# Designing a minibinder against a DUF1456 family protein

The target is a DUF1456 family protein from Gammaproteobacteria, or possibly one domain of it: MINNDILRRLCKIFDFNDEKIQAIFALNQCDITTEQLECIFKEHDDSAYQELSDVQLASFLNGLIVEKRGKKDGSDRPAELELSNNIIFNKIKIALALKADEVIAVLELAGLSLGKYELSAYFRNVNNKHFKTCSDDVLSTFLTGLKLKFNS

Its site spans helices and loops rich in lysine, arginine and asparagine, with several nonpolar side chains among them.

The starting binder, our first lead, has 63 residues in two helices joined by a loop: SELEKELARLEKEQEELDKKFDKVFDDDKMSIDEDLEKLNDINDEDDVVSSKIRKVKKKIAAQ

Co-folded model of the target and the binder:
Amino acid sequence: MINNDILRRLCKIFDFNDEKIQAIFALNQCDITTEQLECIFKEHDDSAYQELSDVQLASFLNGLIVEKRGKKDGSDRPAELELSNNIIFNKIKIALALKADEVIAVLELAGLSLGKYELSAYFRNVNNKHFKTCSDDVLSTFLTGLKLKFNS
Amino acid sequence: SELEKELARLEKEQEELDKKFDKVFDDDKMSIDEDLEKLNDINDEDDVVSSKIRKVKKKIAAQ
Repeated sequence: MINNDILRRLCKIFDFNDEKIQAIFALNQCDITTEQLECIFKEHDDSAYQELSDVQLASFLNGLIVEKRGKKDGSDRPAELELSNNIIFNKIKIALALKADEVIAVLELAGLSLGKYELSAYFRNVNNKHFKTCSDDVLSTFLTGLKLKFNS
Repeated sequence: SELEKELARLEKEQEELDKKFDKVFDDDKMSIDEDLEKLNDINDEDDVVSSKIRKVKKKIAAQ
């Protein structure tokens, strides 16, 4: 899944305007201009299309955590240089303060049933034997479920 | 061997961390902030134990 699509879907879920999106990036010391943001939201075949980097998406997600939950001790962590769907999934879960049952309910809205043990595997340490890589389909289903939850 | 005893001890420690993680993850009564803090702490401990297991396994394989 492309970082630009993840950002676009999140912003549509919460109905953020450009000013709000830039403010969220700035909460994690990432300065995105209005021109850059317009380029990031272009269609992939547009000559002005600009790819959103992993560190930029991580900065937005860290800013979203602060926006939704406020600043806490140790909340000034640097943005990851490389993202996985597991990290993206976890940051969204943290930002929305979702417990396991709530994440399961969101996934069920989009037609995916998981048990708590199956879900927990996505949030394990990557070196743990129970760790499971979060697929693009799982992350996309989660975003679809969030859209249904927040726009219903 | 002493290395094999150490490996068994570390693997038991990791099993206890796995149980702790599942218990916290399944706890509906804990606040979300408390839940996240405990899960992060467990994952940090698990990373340390996983690293030690990897090193001991390397030493056993080199015998």

Below, residues numbered up to 63 are the binder's, and all higher numbers are the target's. Every structure and outcome here is computed, not measured.

## D28S and D47N

Q: Loop residue D28 forms a salt bridge with the target's K116 but sits near like-charged D101. D47, in helix 2, hydrogen-bonds to N127. What happens when both acids become neutral?

A: The predicted effect is negative. The mutant cannot be placed reliably on the target, so contacts offer no explanation.

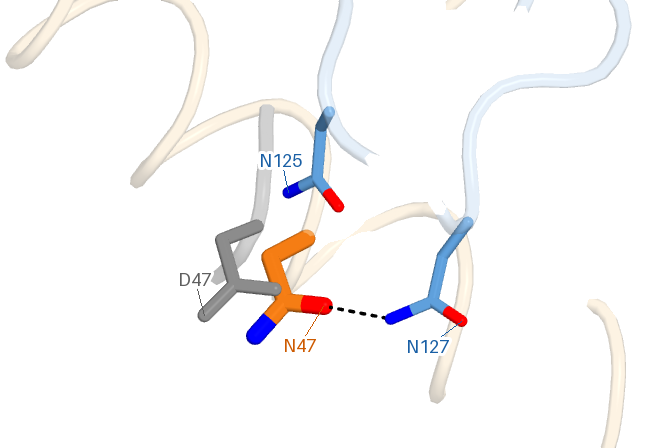
D47N near target N125 and N127, with the old side chain gray, the new one orange and target residues blue. The close-ups each come from a single predicted structure, whose polar contacts are dashed; the text goes by what most predictions agree on, which may be fewer bonds.

## I32D and R54L

Q: In helix 2, I32 rests against A97 and K99, while R54 grazes N127. How do aspartate and leucine fare?

A: Predicted affinity falls. D32 only brushes R69, and L54 has no steady partner. Lost nonpolar packing may outweigh a new E37 salt bridge to K72.

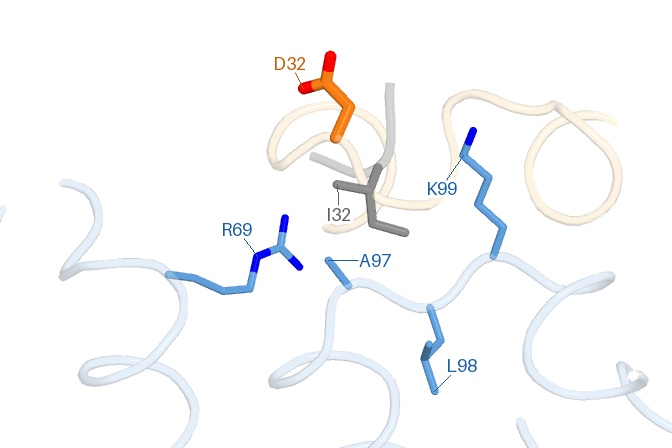
I32D near target R69, A97, L98 and K99.

## F21N and R54M

Q: F21, in helix 1, lies against F123 and R124. What if it becomes asparagine while R54, skimming N127, becomes methionine?

A: The mutant underperforms badly in silico. Its placement is uncertain, though losing the aromatic ring is a plausible cause.

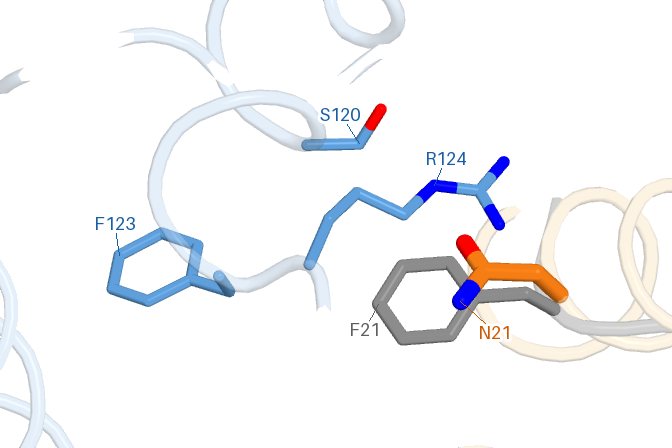
F21N overlaid on the earlier pose, near target S120, F123 and R124.

## E15D and D47R

Q: E15, in helix 1, has no steady partner, and D47 bonds to N127. What comes of shortening one and reversing the other's charge?

A: Predicted affinity rises, making this the current lead. D15 forms a salt bridge with K129, and R47 lies against N125. Either contact could contribute.

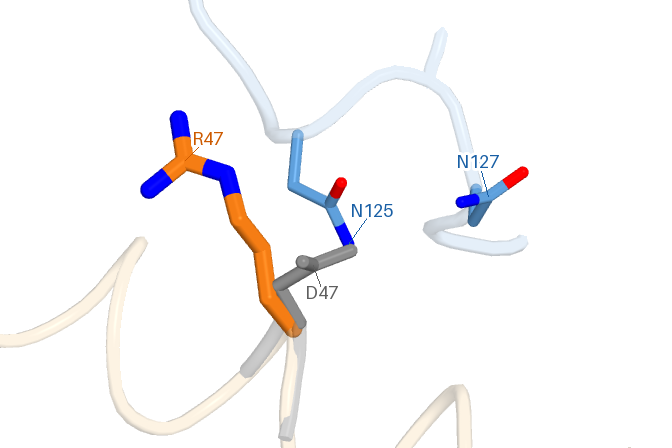
D47R beside target N125 and N127.

## F25Y and I32R

Q: F25, in helix 1, nestles among A100, L119, S120 and F123, and I32 meets A97 and K99. What do more polar replacements do?

A: They are predicted to weaken binding. Y25 hydrogen-bonds to the K116 and S120 backbone but leaves L119 and F123, and F21 also loses F123. R32 adds bonds to A97 and E102. The polar gains apparently cannot repay the lost packing.

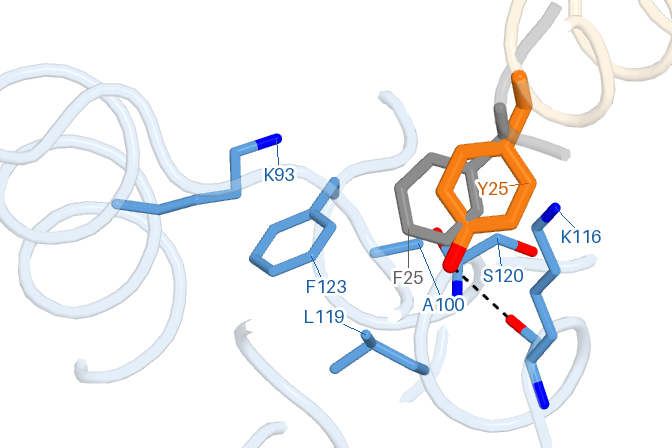
F25Y among target A100, K116, L119, S120 and F123.

## D18N and L36E

Q: D18, in helix 1, pairs with R124 and hydrogen-bonds to N128 and H130. L36, in helix 2, touches I94. What if the first loses a charge and the second gains one?

A: The predicted effect is positive, and both substitutions carry forward. N18 gives up the salt bridge but keeps its hydrogen bonds. E36 still touches I94 while pairing with R69 and R77, which probably suits this basic patch.

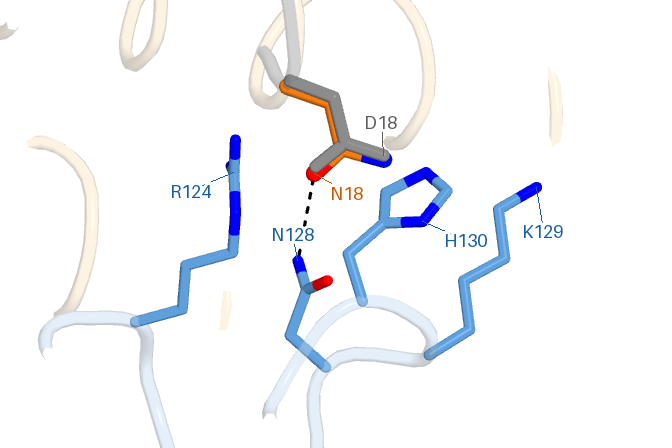
D18N near target R124, N128, K129 and H130.

## F21L and D33A

Q: F21 contacts F123 and R124, while D33, in helix 2, bridges R69 and K72. How do smaller, nonpolar residues compare?

A: Predicted affinity falls sharply. L21 retains only R124, and A33 loses both salt bridges. Either loss could be responsible.

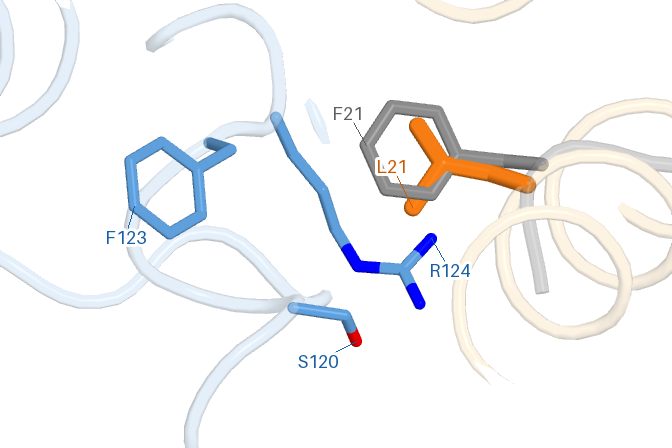
F21L beside target S120, F123 and R124.

## E16V, D26G, D35H and R54K

Q: In helix 1, E16 has no steady partner and D26 pairs with K116. In helix 2, D35 and R54 graze K93 and N127, respectively. What follows from changing all four?

A: The mutant outperforms in silico and becomes the current lead. G26 bonds to K116 through its backbone, while the other three make little or no contact. Hydrogen bonds appear from D22 to S120 and from S50 to N125, but other contacts vanish, leaving the cause unclear.

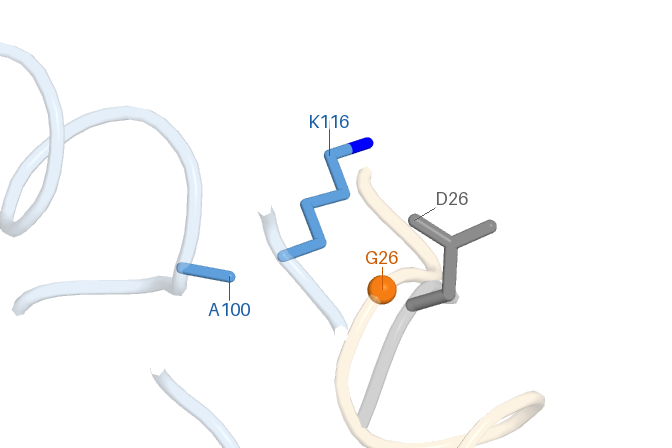
D26G near target A100 and K116.

## D22M and K29D

Q: D22, in helix 1, touches Y117, hydrogen-bonds to S120 and pairs with R124. Loop residue K29 skims K99. What do methionine and aspartate bring?

A: Predicted affinity is essentially unchanged, so the current lead stays. M22 lies against Y117 and S120, D29 remains peripheral, and N18 bonds to R124. The new contacts may offset the lost salt bridge.

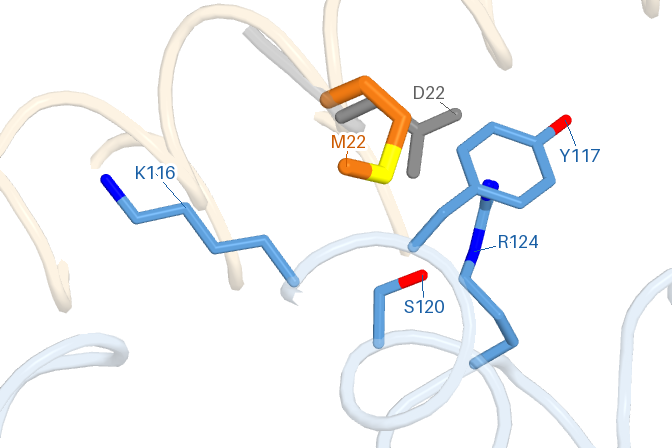
D22M among target K116, Y117, S120 and R124.

## D22S and N43K

Q: N43, in helix 2, hydrogen-bonds to the backbone of F123 and N125. What if it becomes lysine while D22, the partner of Y117, S120 and R124, becomes serine?

A: The predicted effect is strongly negative, and no dependable pose emerges. Lysine cannot both donate and accept hydrogen bonds as an amide does, and R124 may repel it, though D22S could also matter.

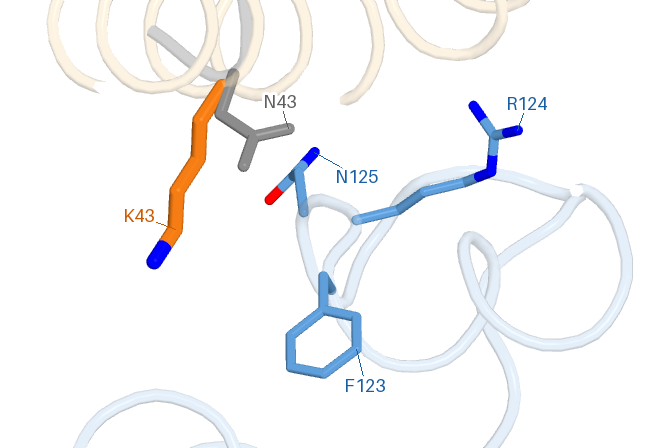
N43K overlaid on the earlier pose, near target F123, R124 and N125.

## D15N and E36K

Q: D15 pairs with K129, and E36 pairs with R69 while touching I94. What happens on neutralizing one and reversing the other?

A: This is predicted to weaken binding greatly. N15 hydrogen-bonds to K129 and K36 keeps I94, but both salt bridges disappear. Charge complementarity likely matters at one or both positions.

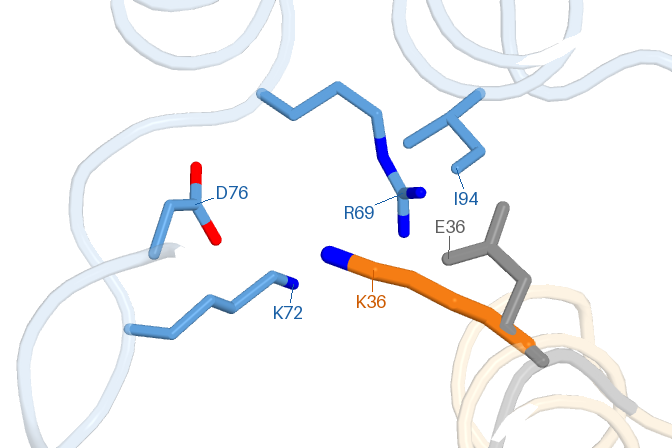
E36K near target R69, K72, D76 and I94.

## D46S and R47Y

Q: In helix 2, D46 hydrogen-bonds to N125 and N128, and R47 leans on N125. How do serine and tyrosine perform?

A: They underperform by a wide margin in silico. S46 keeps both bonding partners and Y47 touches N125 and N127, while S50 loses its bond to N125. These modest shifts do not explain so large a drop.

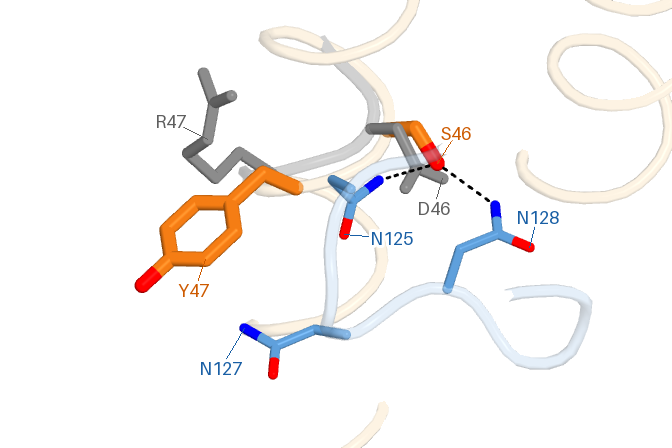
D46S and R47Y beside target N125, N127 and N128.

## S31T, N43G, D46N and R47Q

Q: Loop residue S31 grazes K99, while N43, D46 and R47 engage the target between F123 and N128. What does replacing them together do?

A: Predicted affinity falls steeply. T31 stays peripheral, G43 loses steady contact, and N46 and Q47 merely brush the target. The likely cause is the collapse of this hydrogen-bond network.

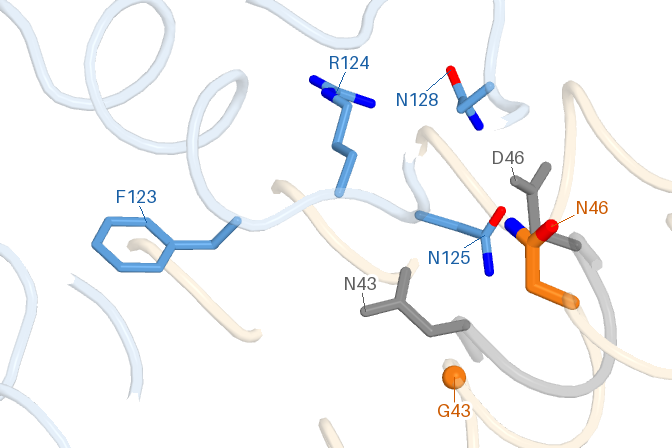
D46N and N43G near target F123, R124, N125 and N128.

## F21N, G26T, D28Y and M30Q

Q: F21 meets S120, F123 and R124. G26 and D28 engage K116, and the backbones of D28 and M30 bond to K99. How does this combination fare?

A: Its predicted effect is severely negative, with no trustworthy pose. F21N is again a suspect, but it never appears alone.

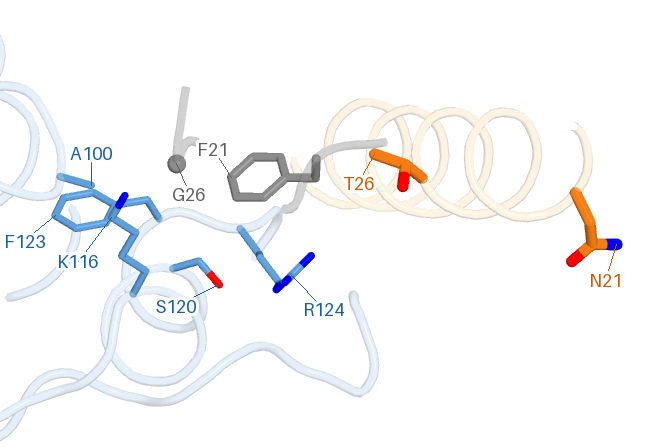
F21N and G26T overlaid on the earlier pose, near target A100, K116, S120, F123 and R124.

## D28S and D46S

Q: D28 contacts K99, D101 and K116, and D46 bonds to N125 and N128. What if both become serine?

A: Predicted affinity falls. S28 keeps only its backbone bond to K99, and both S46 and S50 lose their bonds to N125. A looser hold on N125 may be the cost.

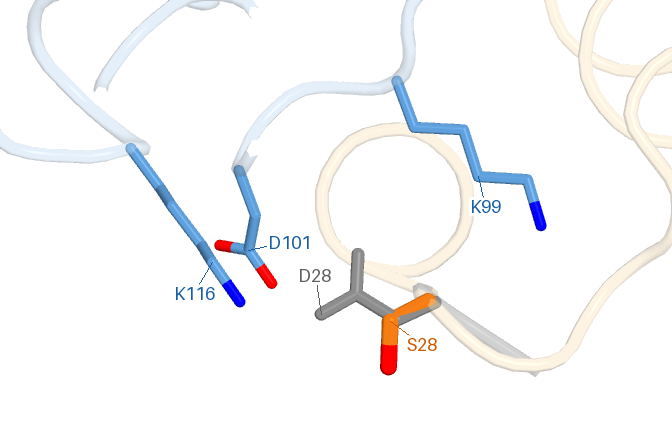
D28S near target K99, D101 and K116.

## F25M and N43T

Q: F25 sits among A100, L119, S120 and F123, and N43 bonds to the target's backbone. What do methionine and threonine make of these places?

A: They are predicted to weaken binding substantially. M25 misses L119, and T43 only grazes N125. Similar polarity is apparently insufficient without the same shape and reach.

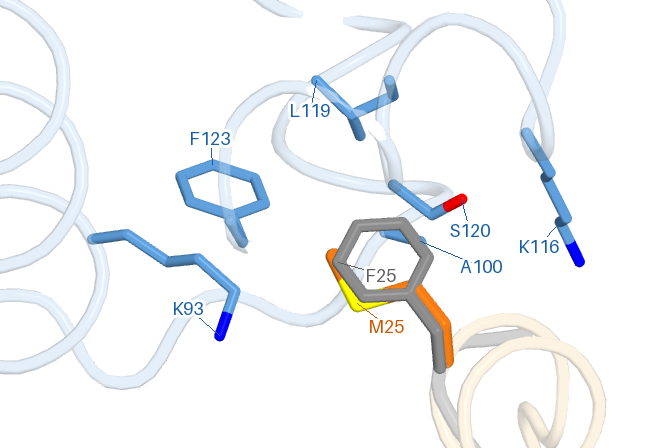
F25M among target A100, L119, S120 and F123.

## D22E and R47N

Q: D22 engages Y117, S120 and R124, and R47 rests on N125. What if the first grows and the second shrinks?

A: The predicted effect is about neutral, and neither is kept. E22 retains Y117 and S120, N47 hydrogen-bonds to N125, and R124 turns to N18 and D46. This exchange of partners may even things out.

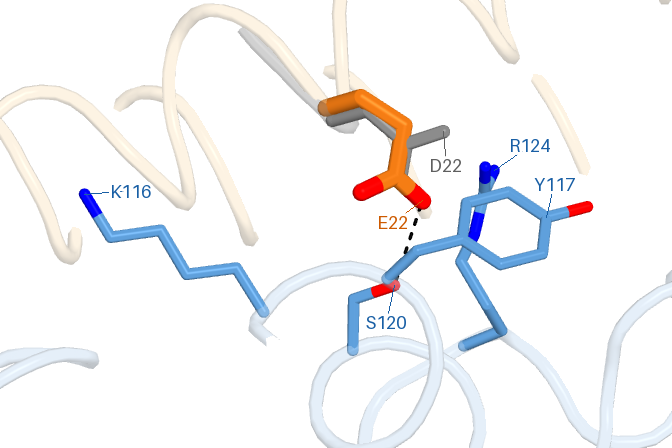
D22E among target K116, Y117, S120 and R124.

## D28S and S31G

Q: D28 lies between attractive K116 and like-charged D101, and S31 skims K99. What results from trimming both loop side chains?

A: The pair is predicted to strengthen binding and joins the current lead. S28 keeps the backbone bond to K99, G31 stays peripheral, and H35 settles against K99. Relief from D101 repulsion and a more flexible loop may help, but D28S also appears in two losing mutants, so context seems to matter.

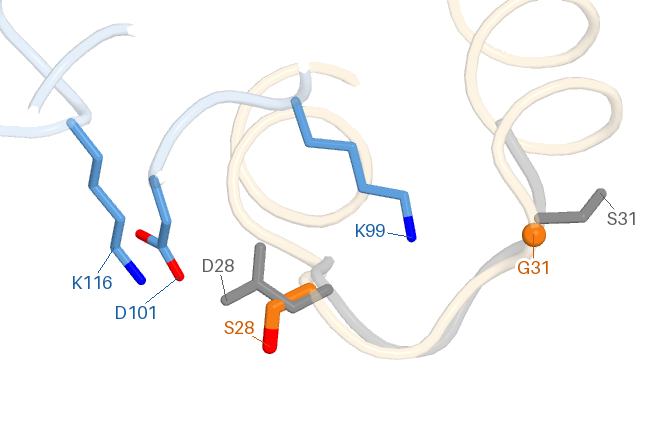
D28S and S31G near target K99, D101 and K116.

## E36S and R47G

Q: E36 pairs with R69, and R47 lies along N125. What happens when both are cut short?

A: The mutant underperforms the current lead in silico. S36 and G47 hardly reach those partners, and D46 and S50 lose their bonds to N125. Losses at either patch could explain it.

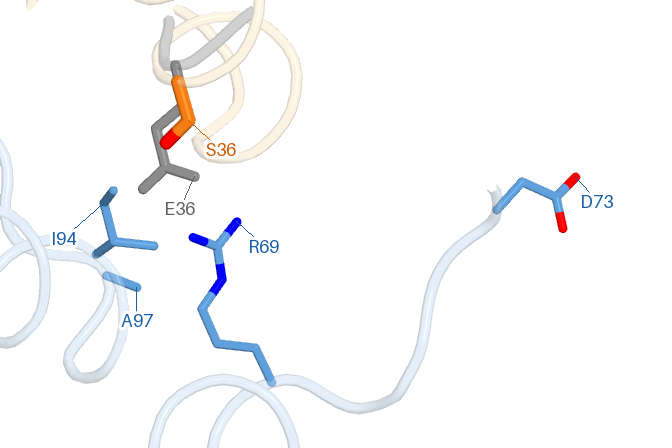
E36S near target R69, D73, I94 and A97.

## The resulting design

The best design carries E15D, E16V, D18N, D26G, D28S, S31G, D35H, L36E, D47R and R54K. It far outperforms the start in silico, with a confidently predicted interface.

Its sequence is: SELEKELARLEKEQDVLNKKFDKVFGDSKMGIDEHEEKLNDINDEDRVVSSKIKKVKKKIAAQ

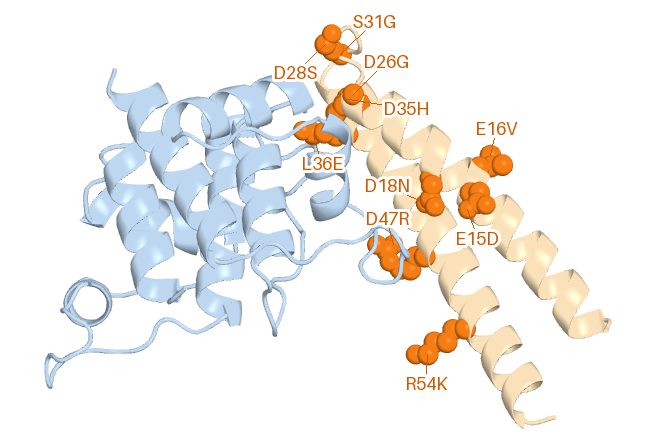
The final complex, with the target pale blue, the binder pale orange and side chains that differ from the start as orange spheres.

## What this target wants from a binder

Because substitutions always come in groups, these preferences are inferences. The predictions favor phenylalanine at binder positions 21 and 25, against the target helix bearing L119, S120 and F123, and nonpolar I32 beside A97 and K99. Around this core, they favor acids facing basic target residues: D15 with K129, D33 with R69 and K72, and E36 with R69.

They also favor hydrogen bonds from N18, N43, D46 and S50 to the target stretch from F123 to H130, and backbone bonds from the binder's loop to K99. Small residues are compatible with positions 26, 28 and 31, and position 22 tolerates methionine or glutamate in the combinations tried.

The predictions argue against replacing either phenylalanine, putting a charge at 32, removing the acids at 33, 36 or 46, and giving up the amide at 43.